User: What surface does this 72-residue minibinder cover on its target, a DUF1617 domain-containing protein from Actinomycetota?

Target: MKILLPNDQLAAVTELLAGMSLKPAASRARTKLLHLVREASTRFGVDEYELISQYATLDDAGKPIIDTDGTFNLATPEKAQEFLAARSELFESVVEVSGPTYGRHLTDIKTLLDGYDGELSGEAAEAFDVLYDAVADALAKETDDE

Starting binder: MLAFYLKFYPDPDDDDAVADFRRLVRRIVEDNPGVLGASFSRRLDDDGRPVYELVVLVEDEDDAARVRAAAR

The predicted pose of the binder on its target:
């Protein structure tokens, strides 16, 4: 399975998927996808740490000096806007949510989303639309053939 | 210059939590002259829970303290 999601939607998609009350077969499909979304979130955290390391003051080992609350000093204050722009680009980047599953997994996810009868508002509604489109696009693409 | 984080854990049962947070972000950025820049994000924390973050750039720790107080 492979779907494409923005990094800044991974949290909302996680909350949406985790909150769905589903019959056993649909619940298994949802839970397998949820595991893949959480793996992507781990990679996103690593990418953010690497980005901070490019801009923060570093210790003698070359690691960023970050306080327990996440606060850090910028090594080059004139690059502050560059840092914010790079961070926004990272968070908006579309990434692969992928891994080994079963052959009908995307179809089963599409079916559960088509049949979803929960009420949606605000961020949950946006996350649902993003997930729905990502799954639909992935179903339209079977493999990356040129 | 320093960057610090404001973190907000939304109540998943509160339909207005997103709108309230976006109003709070606007207040912090627009109403505090010490804010040199900010970036809003949604992510998972270390325990995998959804969190709304605002990364805020200020000149010094006194400015950071004022912004943290305004975000209360």
């Amino acid at each position: 399975m492979k779907i494409l999601l923005p990094n800044d939607q991974l949290a909302a998609v996680t909350e949406l998927l985790a909150g769905m009350s589903l019959k056993p077969a649909a619940s298994r499909a949802r839970t397998k996808l949820l595991h893949l979304v959480r793996e992507a979130s781990t990679r996103f955290g690593v990418d953010e740490y690497e980005l901070i390391s490019q801009y923060a003051t570093l210790d003698d080992a070359g690691k960023p000096i970050i306080d327990t609350d996440g606060t850090f000093n910028l090594a080059t204050p004139e690059k502050a806007q560059e840092f914010l722009a790079a961070r926004s680009e990272l968070f908006e980047s579309v990434v692969e949510v992928s891994g080994p599953t079963y052959g009908r997994h995307l179809t089963d996810i599409k079916t559960l989303l088509d049949g979803y009868d929960g009420e949606l508002s605000g961020e949950a509604a946006e996350a649902f639309d993003v997930l729905y489109d990502a799954v639909a696009d992935a179903l339209a693409k079977e493999t990356d053939d040129e | 210059m320093l960057a610090f984080y404001l973190k907000f854990y939304p109540d998943p049962d509160d339909d207005d939590a997103v709108a309230d947070f976006r109003r709070l972000v606007r207040r912090i950025v627009e109403d505090n002259p010490g804010v040199l820049g900010a970036s809003f994000s949604r992510r998972l924390d270390d325990d995998g829970r959804p969190v709304y973050e605002l990364v805020v750039l200020v000149e010094d720790e006194d400015d950071a303290a004022r912004v943290r107080a305004a975000a209360r």

Expert: It covers a mostly helical face and an adjoining loop. The binder's first strand pairs with the target's loop around F72, while its other strands lie across the target's hydrophobic L84 and F91 and charged R87, E48 and E123. Nothing here is measured: structures and binding outcomes are all computed. Each design is compared with the template, the best design so far.

User: What happens to binding with R42S and P50L?

Expert: It likely goes down. Binder residue 42 gives up salt bridges to target E123 and E126, residue 50 shifts from target E15 to E123, and binder E53 loses its bridge to target R87. Neither edit can be blamed alone.

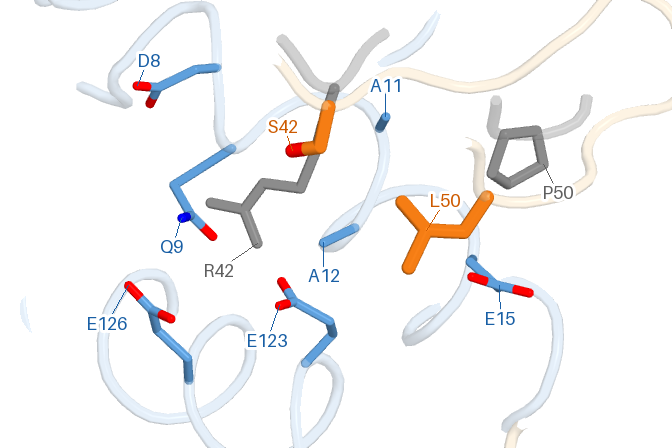
R42S and P50L near target E15, E123 and E126, with old side chains gray, new ones orange and target residues blue. Throughout, dashed lines are the polar contacts of just the one model drawn; the text counts only contacts that most of the models share.

User: Should R43Q go into the next round?

Expert: No; it is predicted to undermine binding. On the binder's second strand, a salt bridge to target E48 becomes a hydrogen bond. Glutamine also reaches target F91, but that apparently cannot replace the charge pairing.

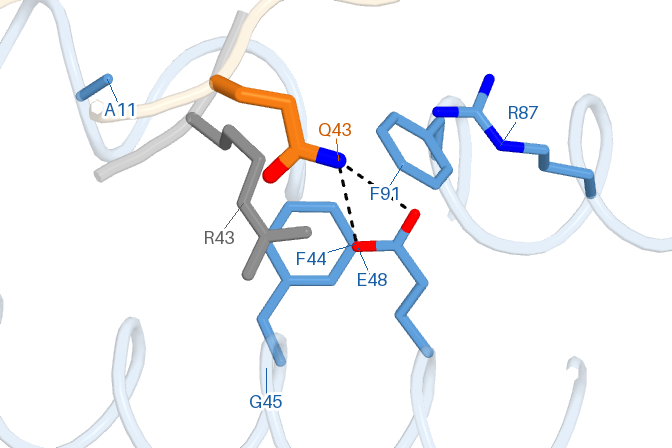
R43Q beside target E48, R87 and F91.

User: How would M1I with R68H change the interaction?

Expert: It would likely weaken it. Isoleucine keeps the backbone hydrogen bond to target L74 but loses target A80. Histidine, shorter and mostly neutral, loses arginine's salt bridge to target D69 and hydrogen bond to T71. Either loss could matter.

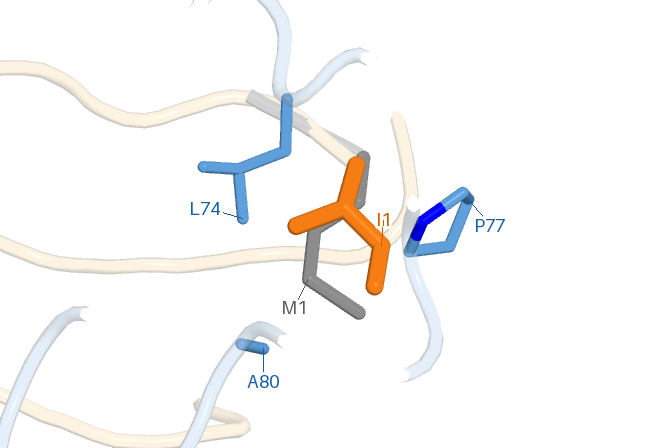
M1I beside target L74, P77 and A80.

User: Is S41G bad news for binding?

Expert: No, predicted binding rises, and this becomes the template. The second-strand serine hydrogen-bonds to target R87 and rests against F91, whereas glycine only grazes them. Binder S39 gains a backbone hydrogen bond to R87, so removing the side chain may let that arginine settle against the strand.

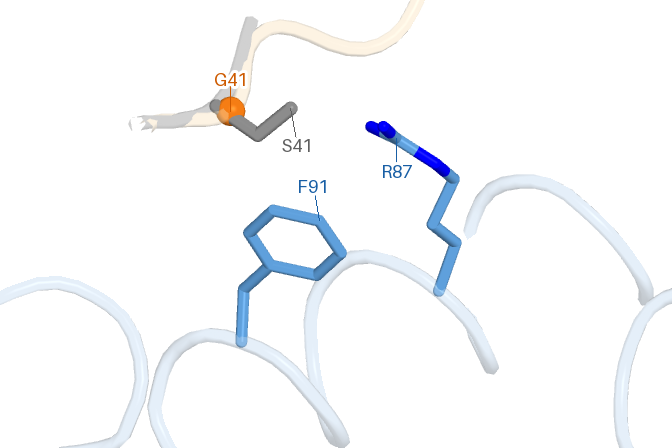
S41G beside target R87 and F91.

User: What happens with L2F and L57I?

Expert: Binding likely drops. Binder residue 2 still meets target T71 and N73. Residue 57, on the third strand, adds target L74 to A80 and L84, while binder M1 loses A80. These small shifts don't clearly explain the drop.

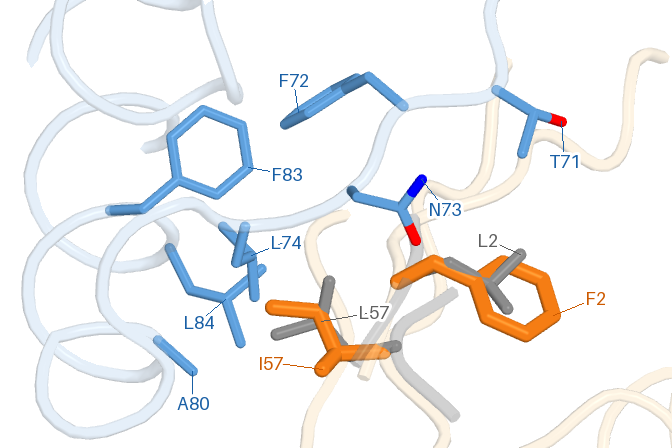
L2F and L57I among target T71, N73, L74, A80 and L84.

User: Should A38Y and R43G be carried forward?

Expert: No; they are predicted to undermine binding severely. Binder residue 38 hardly reaches target L84 either way, while glycine at 43 removes the salt bridge to target E48. That fits the R43Q result, though contacts shift elsewhere too and the bulky tyrosine may contribute.

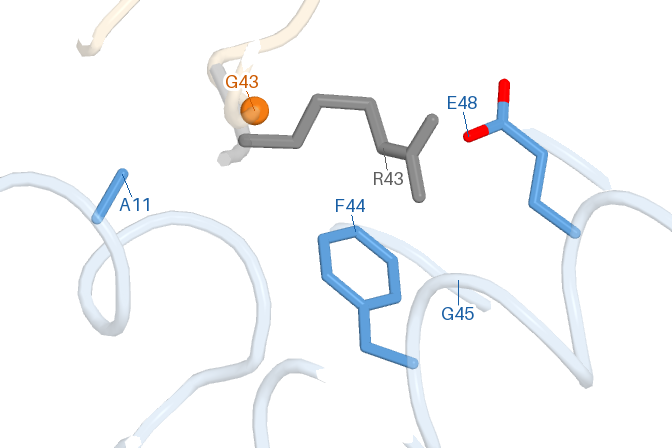
R43G near target A11, F44 and E48.

User: How would P50L with L57V affect the interaction?

Expert: It likely wouldn't change it much, so the template stays. Leucine at binder position 50 lies against target E15, as proline does. Valine at 57 keeps target L84 and trades A80 for L74, plausibly an even hydrophobic exchange.

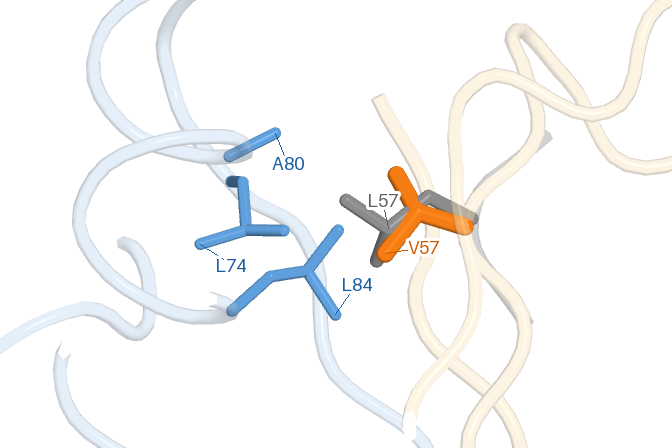
L57V beside target L74, A80 and L84.

User: Does R42N spell trouble for binding?

Expert: No, the prediction is neutral, and the template stands. Asparagine only skims the target, giving up a salt bridge to its E123 and a hydrogen bond to its D8 backbone. Those arginine contacts therefore seem dispensable.

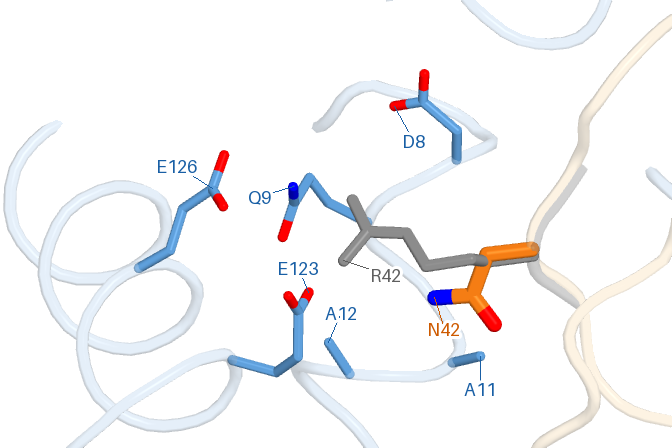
R42N near target D8, A11 and E123.

User: What happens to binding with G41N and R42L?

Expert: It likely falls sharply. Asparagine hydrogen-bonds to target R87 and touches F91, but binder S39 loses its backbone bond to R87, and binder R43 now sits near that like charge. Leucine leaves target D8 and E123 for A11 and A12. Crowding at binder position 41 is a plausible cause, though it isn't isolated.

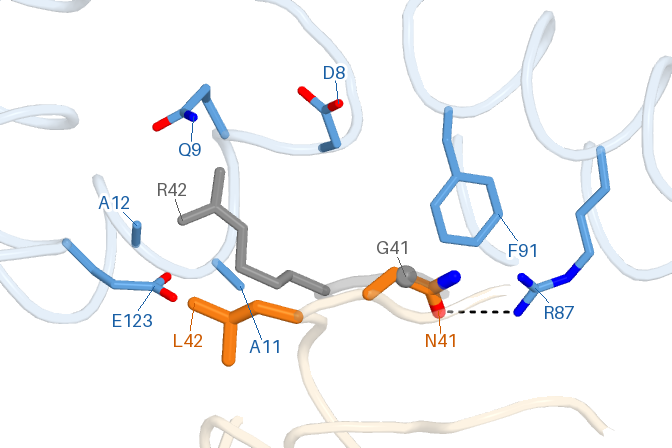
G41N and R42L among target A11, A12, R87 and F91.

User: Should L44D go into the next round?

Expert: No; modelled binding weakens. The binder's second-strand leucine nestles against target A11, T14 and S41. Aspartate keeps A11 and hydrogen-bonds to that serine but loses T14. Partly burying a charge probably costs more than the new bond repays.

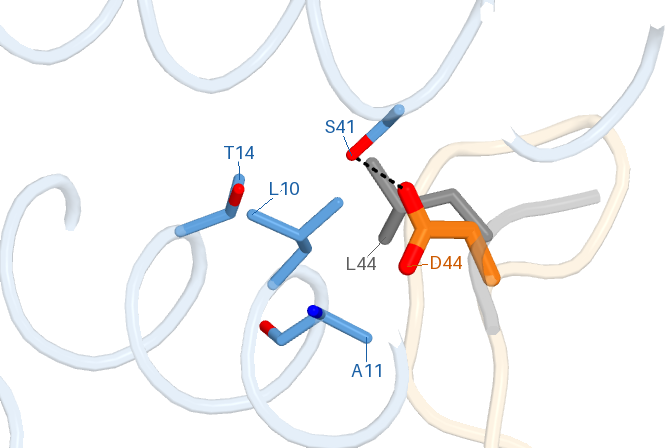
L44D beside target A11, T14 and S41.

User: How would A3M with P50N change the interaction?

Expert: It would likely stay about the same, so neither is kept. Methionine retains the backbone pairing with target F72 and extends to L74, F83 and L84. Asparagine replaces proline's contact with target E15 by hydrogen bonds to E15 and E123. The contacts don't explain why these additions bring no gain.

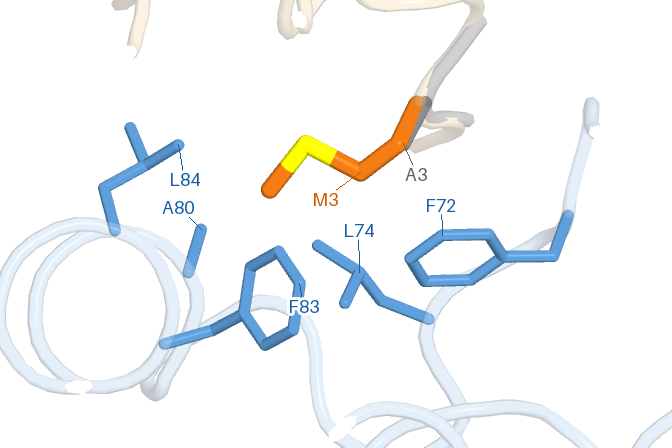
A3M among target F72, L74, F83 and L84.

User: Are S39D and P50V bad news for binding?

Expert: No, computed binding rises, and both join the template. Aspartate turns serine's side-chain hydrogen bond to target R87 into a salt bridge, keeps the backbone bond and touches target S88. Valine holds target E15 and adds A11. Charge pairing, nonpolar contact or both may be responsible.

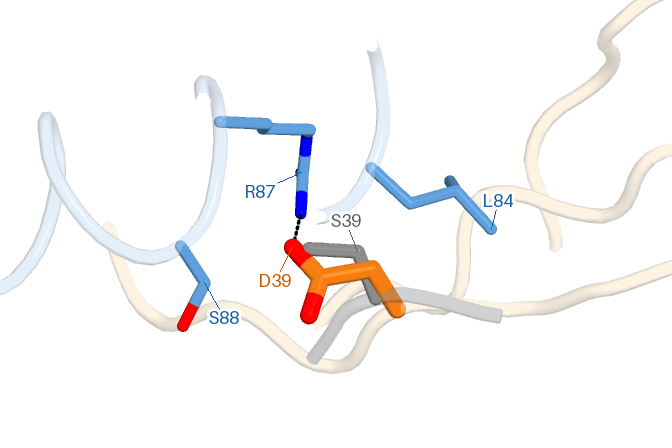
S39D beside target L84, R87 and S88.

User: What happens with G41Y and R42H?

Expert: Binding likely drops steeply. Tyrosine lies against target R87 and F91 and hydrogen-bonds to S88, while binder D39 loses both its salt bridge and backbone bond to R87. Histidine swaps target D8 and E123 for A11 and A12. Again, a side chain at binder position 41 seems to disturb R87, although histidine may share the blame.

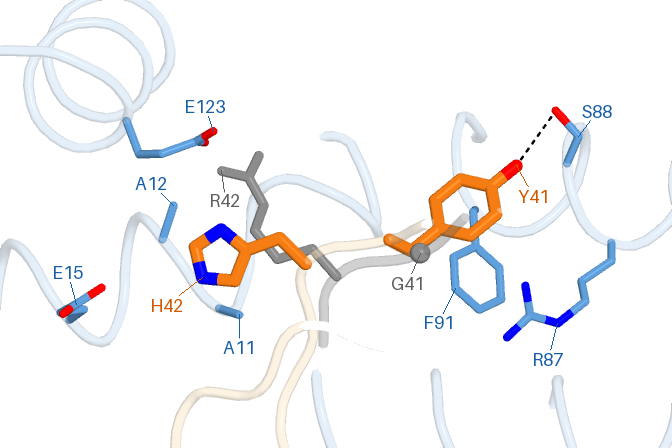
G41Y and R42H among target A11, A12, R87, S88 and F91.

User: Should D13G and V55M be carried forward?

Expert: Yes; they are predicted to boost binding and enter the template. On the binder's third strand, valine meets only target R87, while the longer methionine also reaches F72 and F83. Binder loop residue 13 goes from no lasting contact to brushing target E15. Filling the aromatic patch seems the likelier cause, but removing an acid near E15 could help.

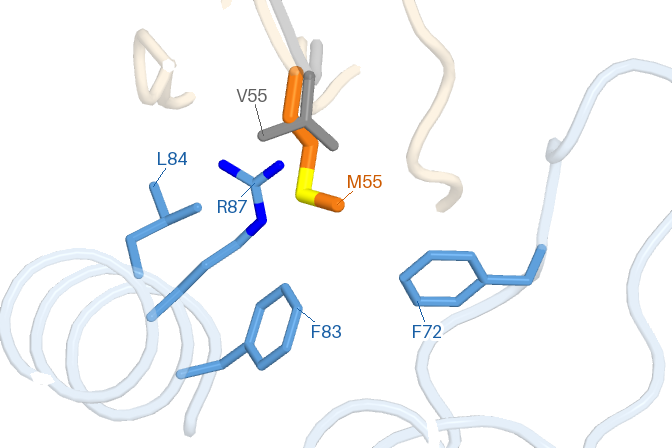
V55M among target F72, F83 and R87.

User: How would Y5K change the interaction?

Expert: It would likely weaken it. The binder's first-strand tyrosine rests against target G70. Lysine instead forms a salt bridge with target E48 but approaches the positive R87. Repulsion and the lost ring contact may outweigh the new bridge.

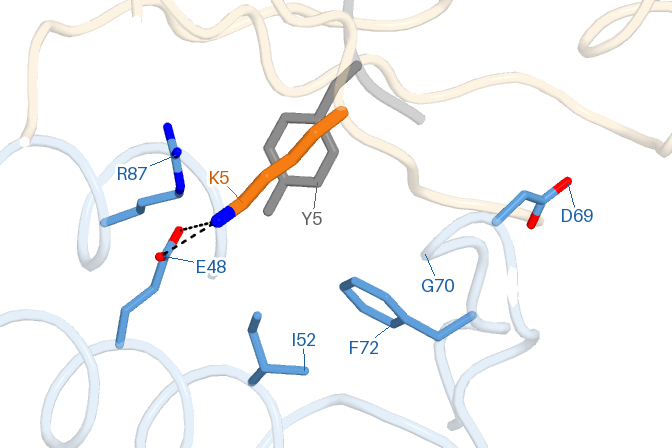
Y5K near target E48, G70 and R87.

User: Do V18R and L57V spell trouble?

Expert: Yes, predicted binding suffers. Binder residue 18, in the first helix, goes from grazing target E123 to a salt bridge with E15. Valine again trades target A80 for L74. Since L57V is tolerated alongside P50L, suspicion leans toward the arginine, though its contacts don't show why.

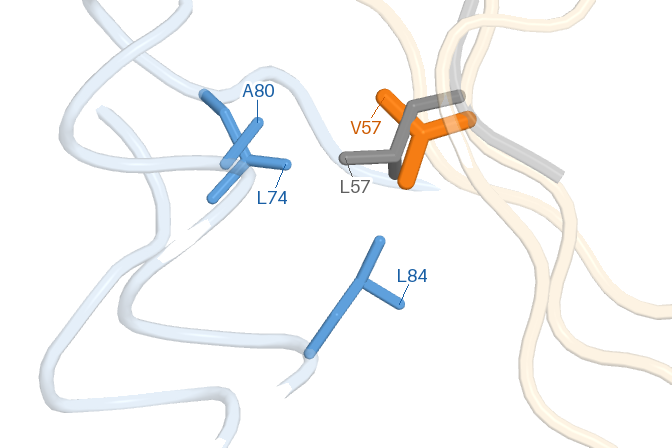
L57V near target L74, A80 and L84.

User: What happens when V18R comes with E53D?

Expert: Binding likely goes down. Arginine now bridges to target E123 and E126, while binder R22 loses its own bridge to E123. Aspartate keeps the bridge to target R87 and avoids the like-charged E48. These mostly favorable contacts don't explain the result.

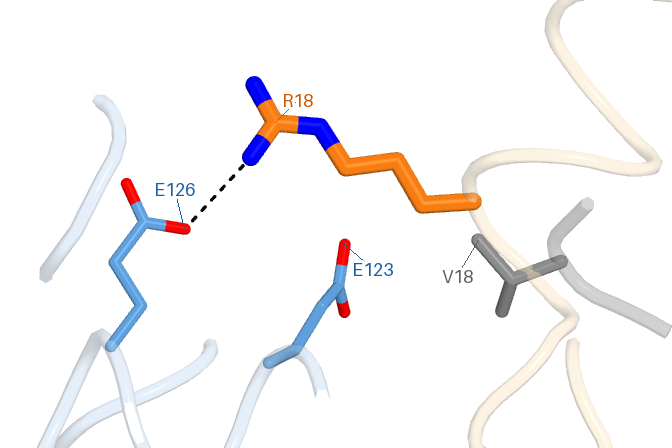
V18R beside target E123 and E126.

User: Should D15P and R68K go into the next round?

Expert: No; they are expected to undermine binding. Proline in the binder's first helix removes a hydrogen bond to target S121. Lysine in its second helix keeps the salt bridge to target D69 but loses the hydrogen bond to T71, perhaps because it lacks arginine's branched tip. Either edit could be responsible.

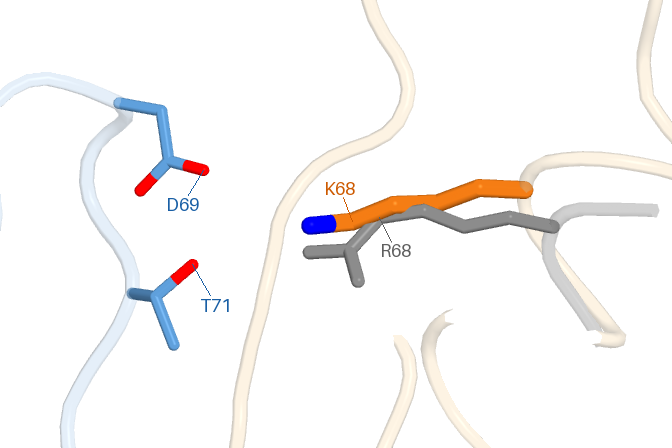
R68K beside target D69 and T71.

User: Which design is best overall, and what does this target want from a binder?

Expert: The best carries D13G, S39D, S41G, P50V and V55M. It is predicted to bind far better than the start, with a confidently modelled interface.

Final binder: MLAFYLKFYPDPGDDDAVADFRRLVRRIVEDNPGVLGADFGRRLDDDGRVVYELMVLVEDEDDAARVRAAAR

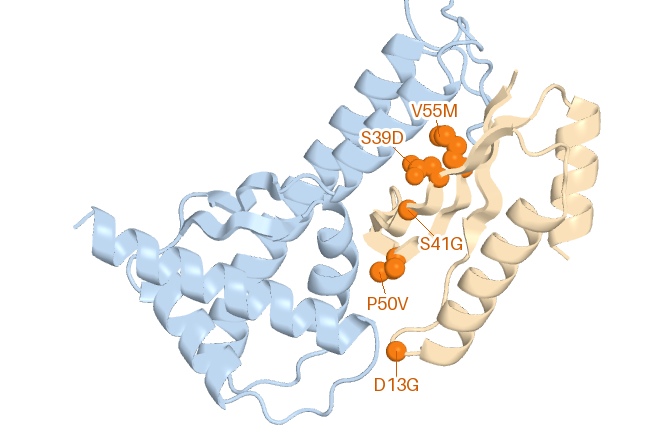
The final complex, with the target pale blue, the binder pale orange and side chains that differ from the start as orange spheres.

The predictions favor a binder whose residues 1 and 3 pair with the backbone of target L74 and F72, and whose sheet accommodates target R87 with acids at 39 and 53 and glycine at 41. They favor nonpolar binder side chains around that center: methionine at 55 for target F72 and F83, leucine at 57 for A80 and L84, and leucine at 44 and valine at 50 near A11. Binder arginines at 43 and 68 suit target E48 and D69. Among the gains, only S41G is isolated; the others come in pairs.

On the binder, the predictions argue against bulk at 41, losing the positive charge at 43, aspartate at 44, lysine at 5 and probably arginine at 18. Extra contacts alone are a poor guide, especially when they come at the expense of those around target R87.